Scientist: The target is a recombinase family protein from Paenibacillus: MKAMAILRDSSFESAEEQRLSITSFAQSENIKVAYWHQIFEDNYAGIYDKLPKLDAVIVTKVSRISKEVKMLDEFKKTLYKNGVKLISMFS

The starting antibody Fv, with each chain numbered sequentially, is: VH: QVQLVQSGAEVKKPGSSVKVSCKASGGSSRFPIIHWVRQAPGQGLEWMGGIILKIGMADYNQRFKGRVTITADESTSTAYMELSSLRSEDTAVYYCARSIIIYLGGNYFDYWGQGTLVTVSS VL: DIVMTQTPLSLSVTPGQPASISCRSSQSLLFSKDGNLLHWYLQKPGQSPQLLIYFASKRASGVPDRFSGSGSGTDFTLKISRVEAEDVGVYYCMQTLLEPFTFGQGTKLEIK

Predicted structure:
């Protein structure tokens, strides 16, 4: 299984803490994290063109992608269209 | 059979802190998550936060920002919730509850602890 | 925060009769094709909450088939086809789409 990990720095969990958590999880589940994408100021550039090459996207929780339900819904539909699973470790 | 066993009831004074434990036993899930939910007398349920036991990654309800700390000891399969700067309105039963990591991202709580009554009074 | 609103807040039912509880969320809980992140719990008097229904419609292990869940998006329903004495307690819906995870206010079910 080949994945992209998506990170978003926060006051509760830094992007580095997220990276360590995702690495530990991916190793245990035999998942290759081929791409790492950290979102700054809601910049999603470069995520969508990688989706055809992937089996999954991994986040520590879905709010790393967005807290806006409309954006989450659009993102999930795009993953579905590309046959890409969303793995959320917490939520 | 999964079982969650919590520490005993506590009586606390305002301004102090309390630390409640939740020991998980049984089950074969690779990534159990322990959540904390409180219930004030005669009131509904309020999610406080949770922790992935194997990894130690915690998340919190922002309502409790700065007052709650959730930790874990993977070697004993035990989660801890510490609530500081206690007030009388923190009087409640504190539950732990379990979920597991799901590819769809949903976190339903399949098992609950027995609850721990914390009473805050002068 | 996603607000969960339950109706009714109290329900009194004759044994053997059906009961229906509604839960409405302030935002859609649909996460995937069949994945509504909405769950139902029962808290019997003096007990911890217990899982009844997950993902809007799937019964948890050991839950009788007289309990069923339905709905999608923002509107969800828990139905009990024939209420029994052991069904007394407070029913809660909960969403797990976005933190903080939130519960409805609860619906107290009593026997007439």
């Amino acid at each position: 299984m080949k994945a992209m990990a998506i990170l978003r720095d926060s006051s509760f969990e830094s992007a580095e803490e997220q990276r360590l958590s995702i690495t530990s999880f991916a190793q245990s589940e035999n998942i290759k994290v081929a791409y790492w994408h950290q979102i700054f100021e809601d910049n999603y550039a470069g995520i969508y063109d990688k989706l055809p090459k992937l089996d999954a996207v991994i986040v520590t929780k879905v709010s790393r992608i967005s807290k806006e339900v409309k954006m989450l819904d659009e993102f999930k539909k795009t993953l579905y269209k590309n046959g890409v699973k969303l793995i959320s470790m917490f939520s | 059979q999964v079982q969650l066993v919590q520490s005993g009831a506590e009586v606390k004074k305002p301004g102090s802190s309390v630390k409640v434990s939740c020991k998980a036993s049984g089950g074969s899930s690779r990534f159990p998550i322990i959540h904390w939910v409180r219930q004030a007398p005669g009131q509904g349920l309020e999610w406080m936060g949770g922790i992935i036991l194997k990894i130690g990654m915690a998340d919190y309800n922002q309502r409790f920002k700065g007052r709650v700390t959730i930790t874990a000891d993977e070697s004993t399969s035990t989660a801890y919730m510490e609530l500081s700067s206690l007030r009388s309105e923190d009087t409640a039963v504190y539950y732990c509850a379990r979920s597991i990591i799901i590819y769809l991202g949903g976190n339903y709580f399949d098992y609950w602890g027995q609850g721990t009554l914390v009473t805050v009074s002068s | 925060d996603i607000v969960m609103t339950q109706t009714p807040l109290s329900l009194s039912v004759t044994p053997g009769q059906p009961a229906s509880i509604s839960c409405r969320s302030s935002q859609s809980l649909l996460f995937s094709k069949d994945g509504n992140l909405l769950h139902w719990y029962l808290q019997k008097p003096g007990q911890s909450p217990q899982l009844l229904i997950y993902f809007a419609s799937k019964r948890a292990s050991g839950v009788p088939d007289r309990f069923s869940g339905s709905g999608s998006g923002t509107d969800f329903t828990l139905k009990i086809s024939r209420v029994e004495a052991e069904d007394v307690g407070v029913y809660y819906c909960m969403q797990t789409l976005l933190e903080p995870f939130t519960f409805g206010q609860g619906t107290k079910l009593e026997i007439k």

Colleague: All structures and binding effects here are computed, not measured.

Scientist: After heavy I55→H, does the antibody bind the target more or less avidly?

Colleague: Less avidly, the prediction suggests. The CDR-H2 isoleucine rests against target S21. With the more polar histidine, no reliable binding pose emerges, so we keep isoleucine.

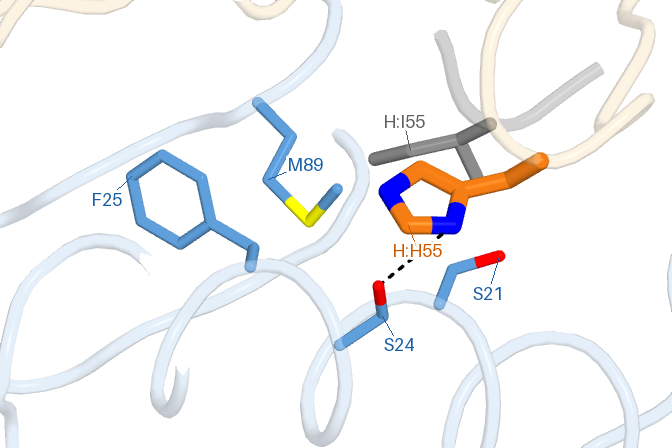
Heavy I55→H, with the old side chain gray, the new one orange, and target S21, S24, F25 and M89 blue. Throughout, dashed lines are the polar contacts of just the one model drawn; some don't hold up in repeat predictions, and the text doesn't count them.

Scientist: What would you expect light E99→D to do to binding, if anything?

Colleague: Probably nothing, by the prediction. Both acids form a salt bridge from CDR-L3 to target K61, so the shorter reach seems sufficient. The baseline, our best design so far, keeps glutamate.

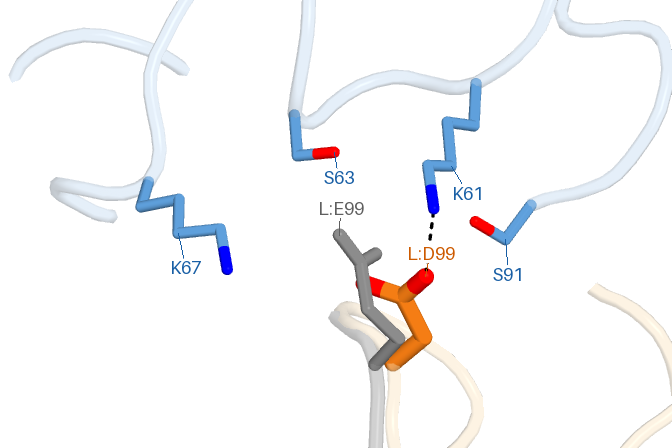
Light E99→D with target K61, S63, K67 and S91.

Scientist: Does heavy I52→W make this a weaker binder?

Colleague: Yes, it is predicted to be weaker. In CDR-H2, I52 lies against target M89 and F90. Tryptophan may be the wrong shape for that space, and its complex is uncertain.

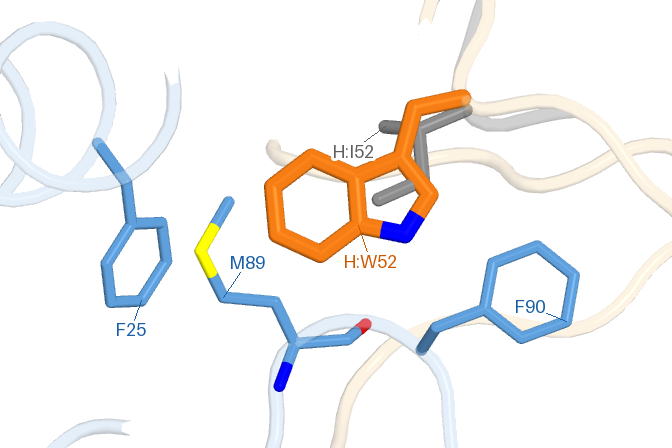
Heavy I52→W overlaid on the earlier pose, with target F25, M89 and F90.

Scientist: Say whether heavy N107→Y raises binding.

Colleague: It doesn't; it lowers predicted binding. This CDR-H3 asparagine hydrogen-bonds to the backbone of target F90. Tyrosine yields no dependable pose, perhaps because its long ring cannot replace a compact amide.

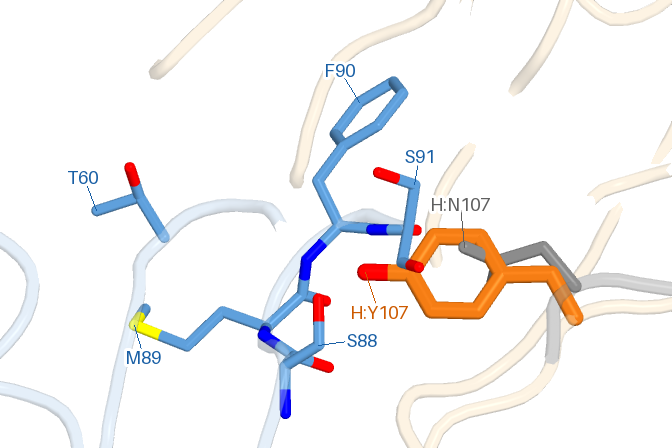
Heavy N107→Y overlaid on the earlier pose, with target T60 and S88 through S91.

Scientist: If we introduce heavy I52→L, should the binder improve?

Colleague: No, expect a decline. Leucine is similarly hydrophobic, yet the packing against target M89 and F90 gives way to an uncertain pose. Together with tryptophan, that suggests isoleucine's particular shape matters.

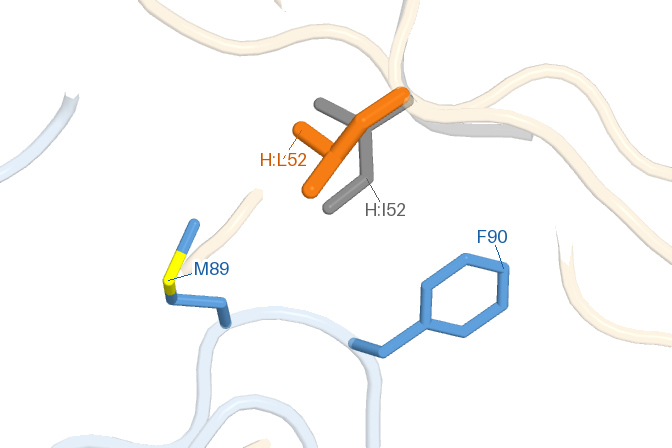
Heavy I52→L with target M89 and F90.

Scientist: Would you expect heavy K54→I to loosen the hold?

Colleague: Yes, the modelled hold loosens. This CDR-H2 lysine only grazes target S28, yet the isoleucine variant cannot be placed reliably. So faint a contact doesn't explain the loss.

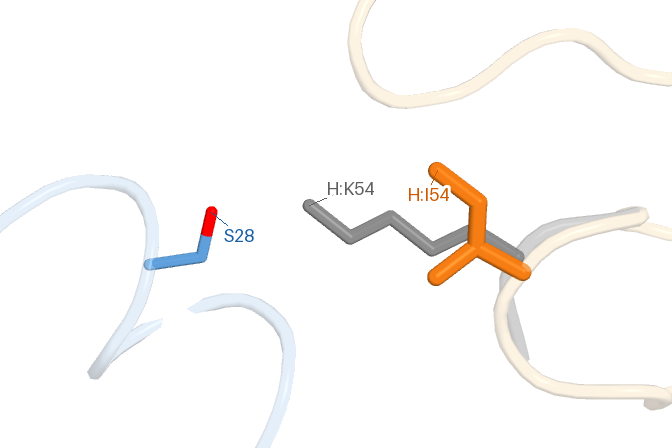
Heavy K54→I with target S28.

Scientist: After heavy I55→L, is binding more or less avid?

Colleague: Less avid, as computed. Isoleucine touches target S21, while leucine leaves the docking unsettled. Like histidine, it lacks a branch next to the backbone, which may matter here.

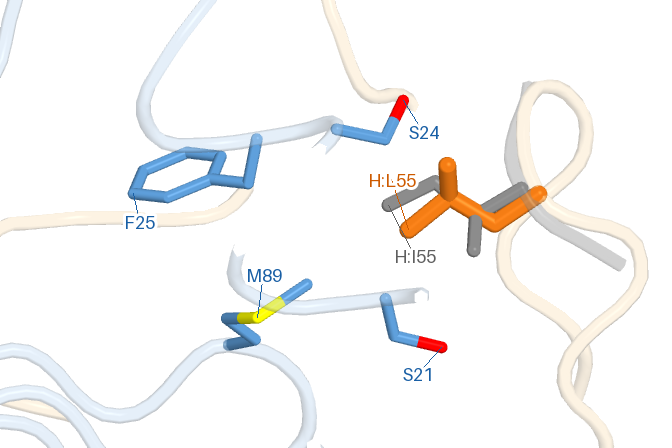
Heavy I55→L with target S21, S24, F25 and M89.

Scientist: What should light E99→Y do to binding strength?

Colleague: It is expected to weaken it. Tyrosine cannot form the salt bridge to target K61, and no convincing pose appears. Since aspartate is tolerated, the negative charge is probably what counts.

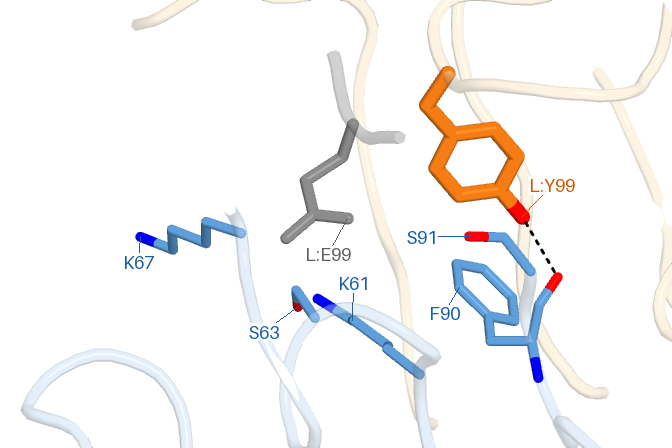
Light E99→Y with target K61, S63, K67, F90 and S91.

Scientist: Does heavy R30→S weaken the binder?

Colleague: Yes, by the prediction. The CDR-H1 arginine makes a salt bridge with target E29. Serine has neither its charge nor its reach, and the pose becomes doubtful. The starting design remains the baseline.

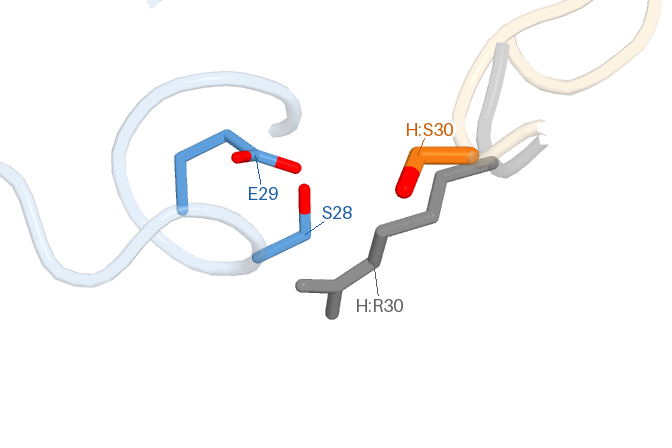
Heavy R30→S with target S28 and E29.

Scientist: Tell me whether heavy L104→D raises binding.

Colleague: It does, by a large predicted margin. The CDR-H3 leucine hardly reaches target L86. Aspartate lies against target K85 and hydrogen-bonds to the L86 backbone through both its own backbone and its side chain. Heavy Y103 also gains contact with target M1 and F25. A small acid seems to anchor the loop to this strand, and the mutation enters the baseline.

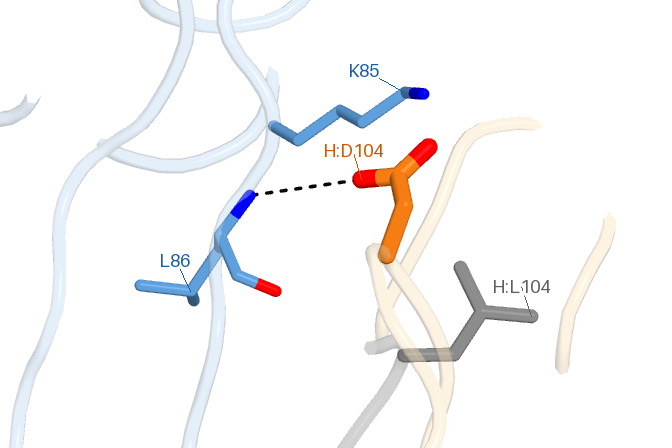
Heavy L104→D with target K85 and L86.

Scientist: If the next step is heavy D104→T, should we expect improvement?

Colleague: No, expect a decline. Threonine merely brushes target K76 and L86, giving up the hydrogen bonds and the K85 contact. Heavy Y103 loses target M1, and light K33 loses target Y80. Polarity alone apparently isn't enough, so aspartate stays.

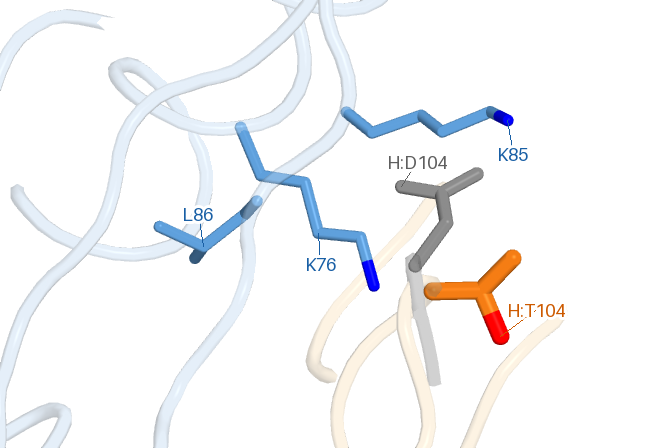
Heavy D104→T with target K76, K85 and L86.

Scientist: Would heavy I55→R loosen the hold?

Colleague: Yes, the predicted hold loosens greatly. In this baseline, isoleucine meets target S21 and F25; arginine meets S24 instead. Heavy Y103 also loses target F25, and light K33 loses target Y80. A long, charged side chain seems ill suited to this helix face.

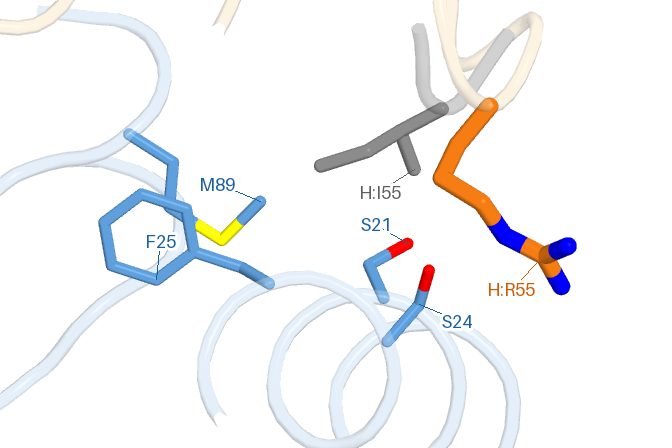
Heavy I55→R with target S21, S24, F25 and M89.

Scientist: After heavy H35→T, does it bind more or less avidly?

Colleague: Less avidly, as modelled. The CDR-H1 histidine sits against target F90, whereas threonine makes no lasting contact, probably being too short. Heavy W47, in the framework, loses F90 too.

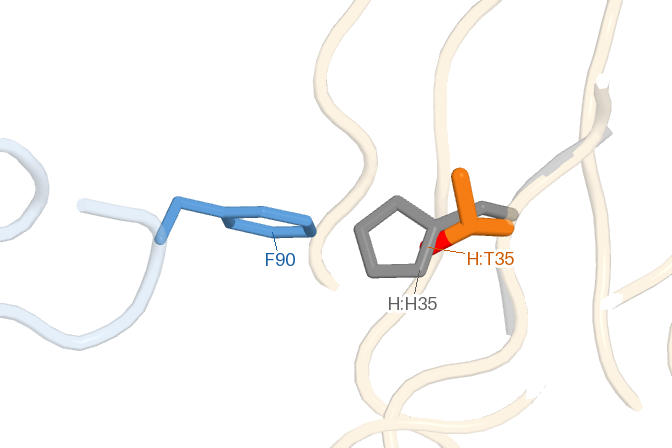
Heavy H35→T with target F90.

Scientist: What do you expect from light L98→F, if anything?

Colleague: Essentially no change in predicted binding. Phenylalanine keeps this CDR-L3 position's contacts with target S63, K67 and L72 and adds V62, but light Q27 and L97 lose target V69. The gain and losses may cancel, and leucine stays.

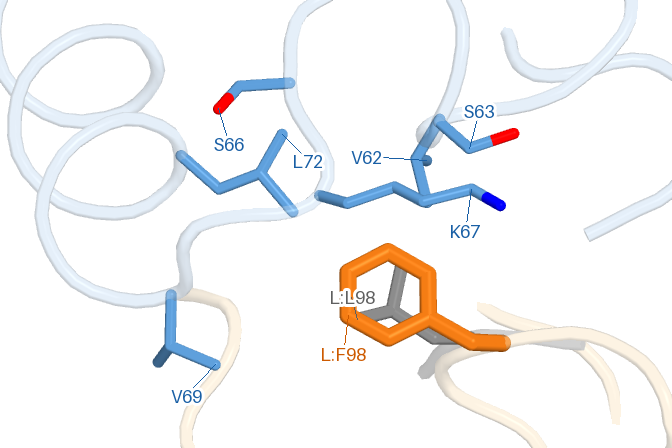
Light L98→F with target V62, S63, K67, V69 and L72.

Scientist: Does light K33→D make it a weaker binder?

Colleague: No, computed binding is about unchanged. The CDR-L1 lysine leans on target Y80, which aspartate only skims, while light E99 gains a hydrogen bond to target S91. Charge seems unimportant at light 33, and we keep lysine.

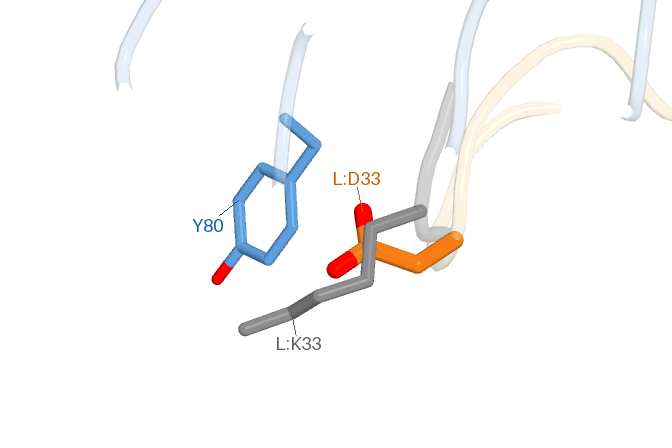
Light K33→D with target Y80.

Scientist: Say whether heavy I33→D raises binding.

Colleague: It doesn't; predicted binding falls sharply. This CDR-H1 isoleucine presses against target F90, and aspartate gives no trustworthy pose. Burying a charge beside that nonpolar ring is likely costly.

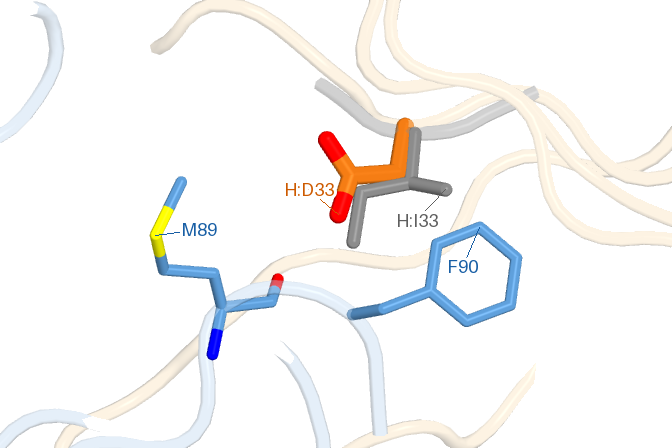
Heavy I33→D overlaid on the earlier pose, with target M89 and F90.

Scientist: If we introduce heavy I33→W, should the binder improve?

Colleague: No, expect a steep decline. Isoleucine's fit against target F90 is again replaced by an uncertain complex. Taken with aspartate, this suggests the position needs something both nonpolar and compact.

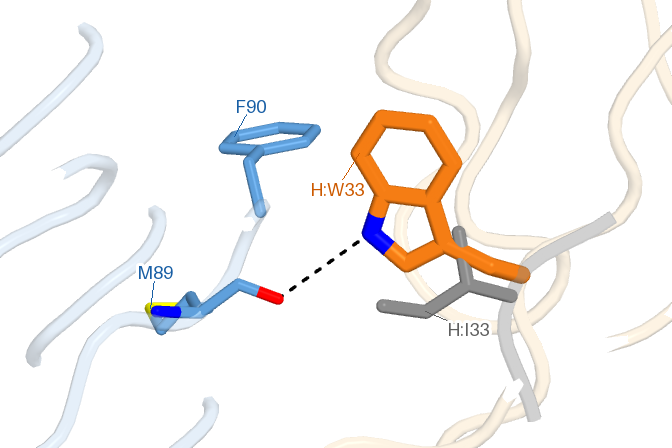
Heavy I33→W with target M89 and F90.

Scientist: Would you expect light S32→Y to loosen the hold?

Colleague: No, it tightens the predicted hold. The CDR-L1 serine scarcely meets target K76. Tyrosine lies along target K76, K77 and Y80, and its backbone hydrogen-bonds to D73. Light F31 gains target L72 and light E99 hydrogen-bonds to target S91, though heavy F31 loses target S28. The ring probably covers helix surface that serine cannot reach. This mutation joins the baseline.

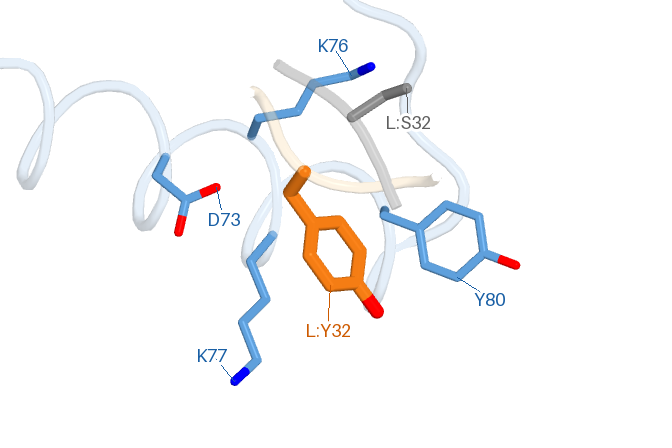
Light S32→Y with target D73, K76, K77 and Y80.

Scientist: Which design is best overall?

Colleague: Heavy L104→D/light S32→Y, predicted to bind far better than the start, with a confidently modelled interface: VH: QVQLVQSGAEVKKPGSSVKVSCKASGGSSRFPIIHWVRQAPGQGLEWMGGIILKIGMADYNQRFKGRVTITADESTSTAYMELSSLRSEDTAVYYCARSIIIYDGGNYFDYWGQGTLVTVSS VL: DIVMTQTPLSLSVTPGQPASISCRSSQSLLFYKDGNLLHWYLQKPGQSPQLLIYFASKRASGVPDRFSGSGSGTDFTLKISRVEAEDVGVYYCMQTLLEPFTFGQGTKLEIK

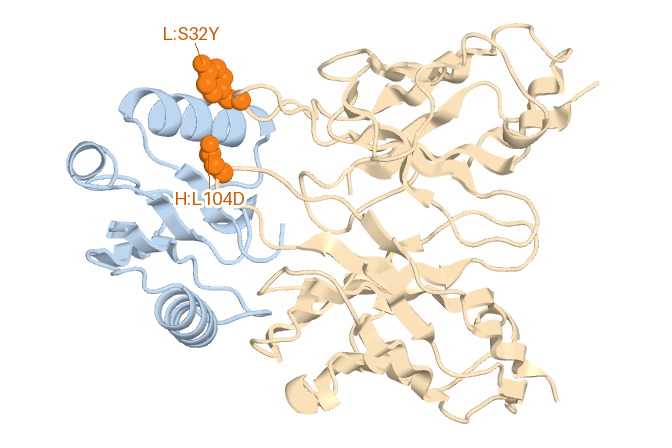
The final complex, target pale blue and binder pale orange, with heavy L104→D/light S32→Y as orange spheres.

Scientist: What does this target want from a binder?

Colleague: The predictions favor a close fit around target F90, supplied by heavy I33, H35, W47, I52 and M57, with the amide of heavy N107 bonding to its backbone. Heavy F31, I55, I101 and Y103 give target F25 a nonpolar cover. At heavy 33, 52 and 55, isoleucine beats every alternative tried.

They also favor a small acid at heavy 104, which bonds to the target L86 backbone and, in the final design, forms a salt bridge with target K76. An aromatic tyrosine at light 32 suits the helix carrying target K76, K77 and Y80. Elsewhere, they favor complementary charges, with arginine at heavy 30 for target E29 and an acid at light 99 beside target K61. Heavy K54 is worth keeping too, and ends up hydrogen-bonded to target S28.

Light 33 and 98 tolerate the mutations tried without predicted gain. The computed results argue against removing those polar partners, putting charge at heavy 33 or 55, and enlarging, shortening or reshaping the side chains that enclose target F90.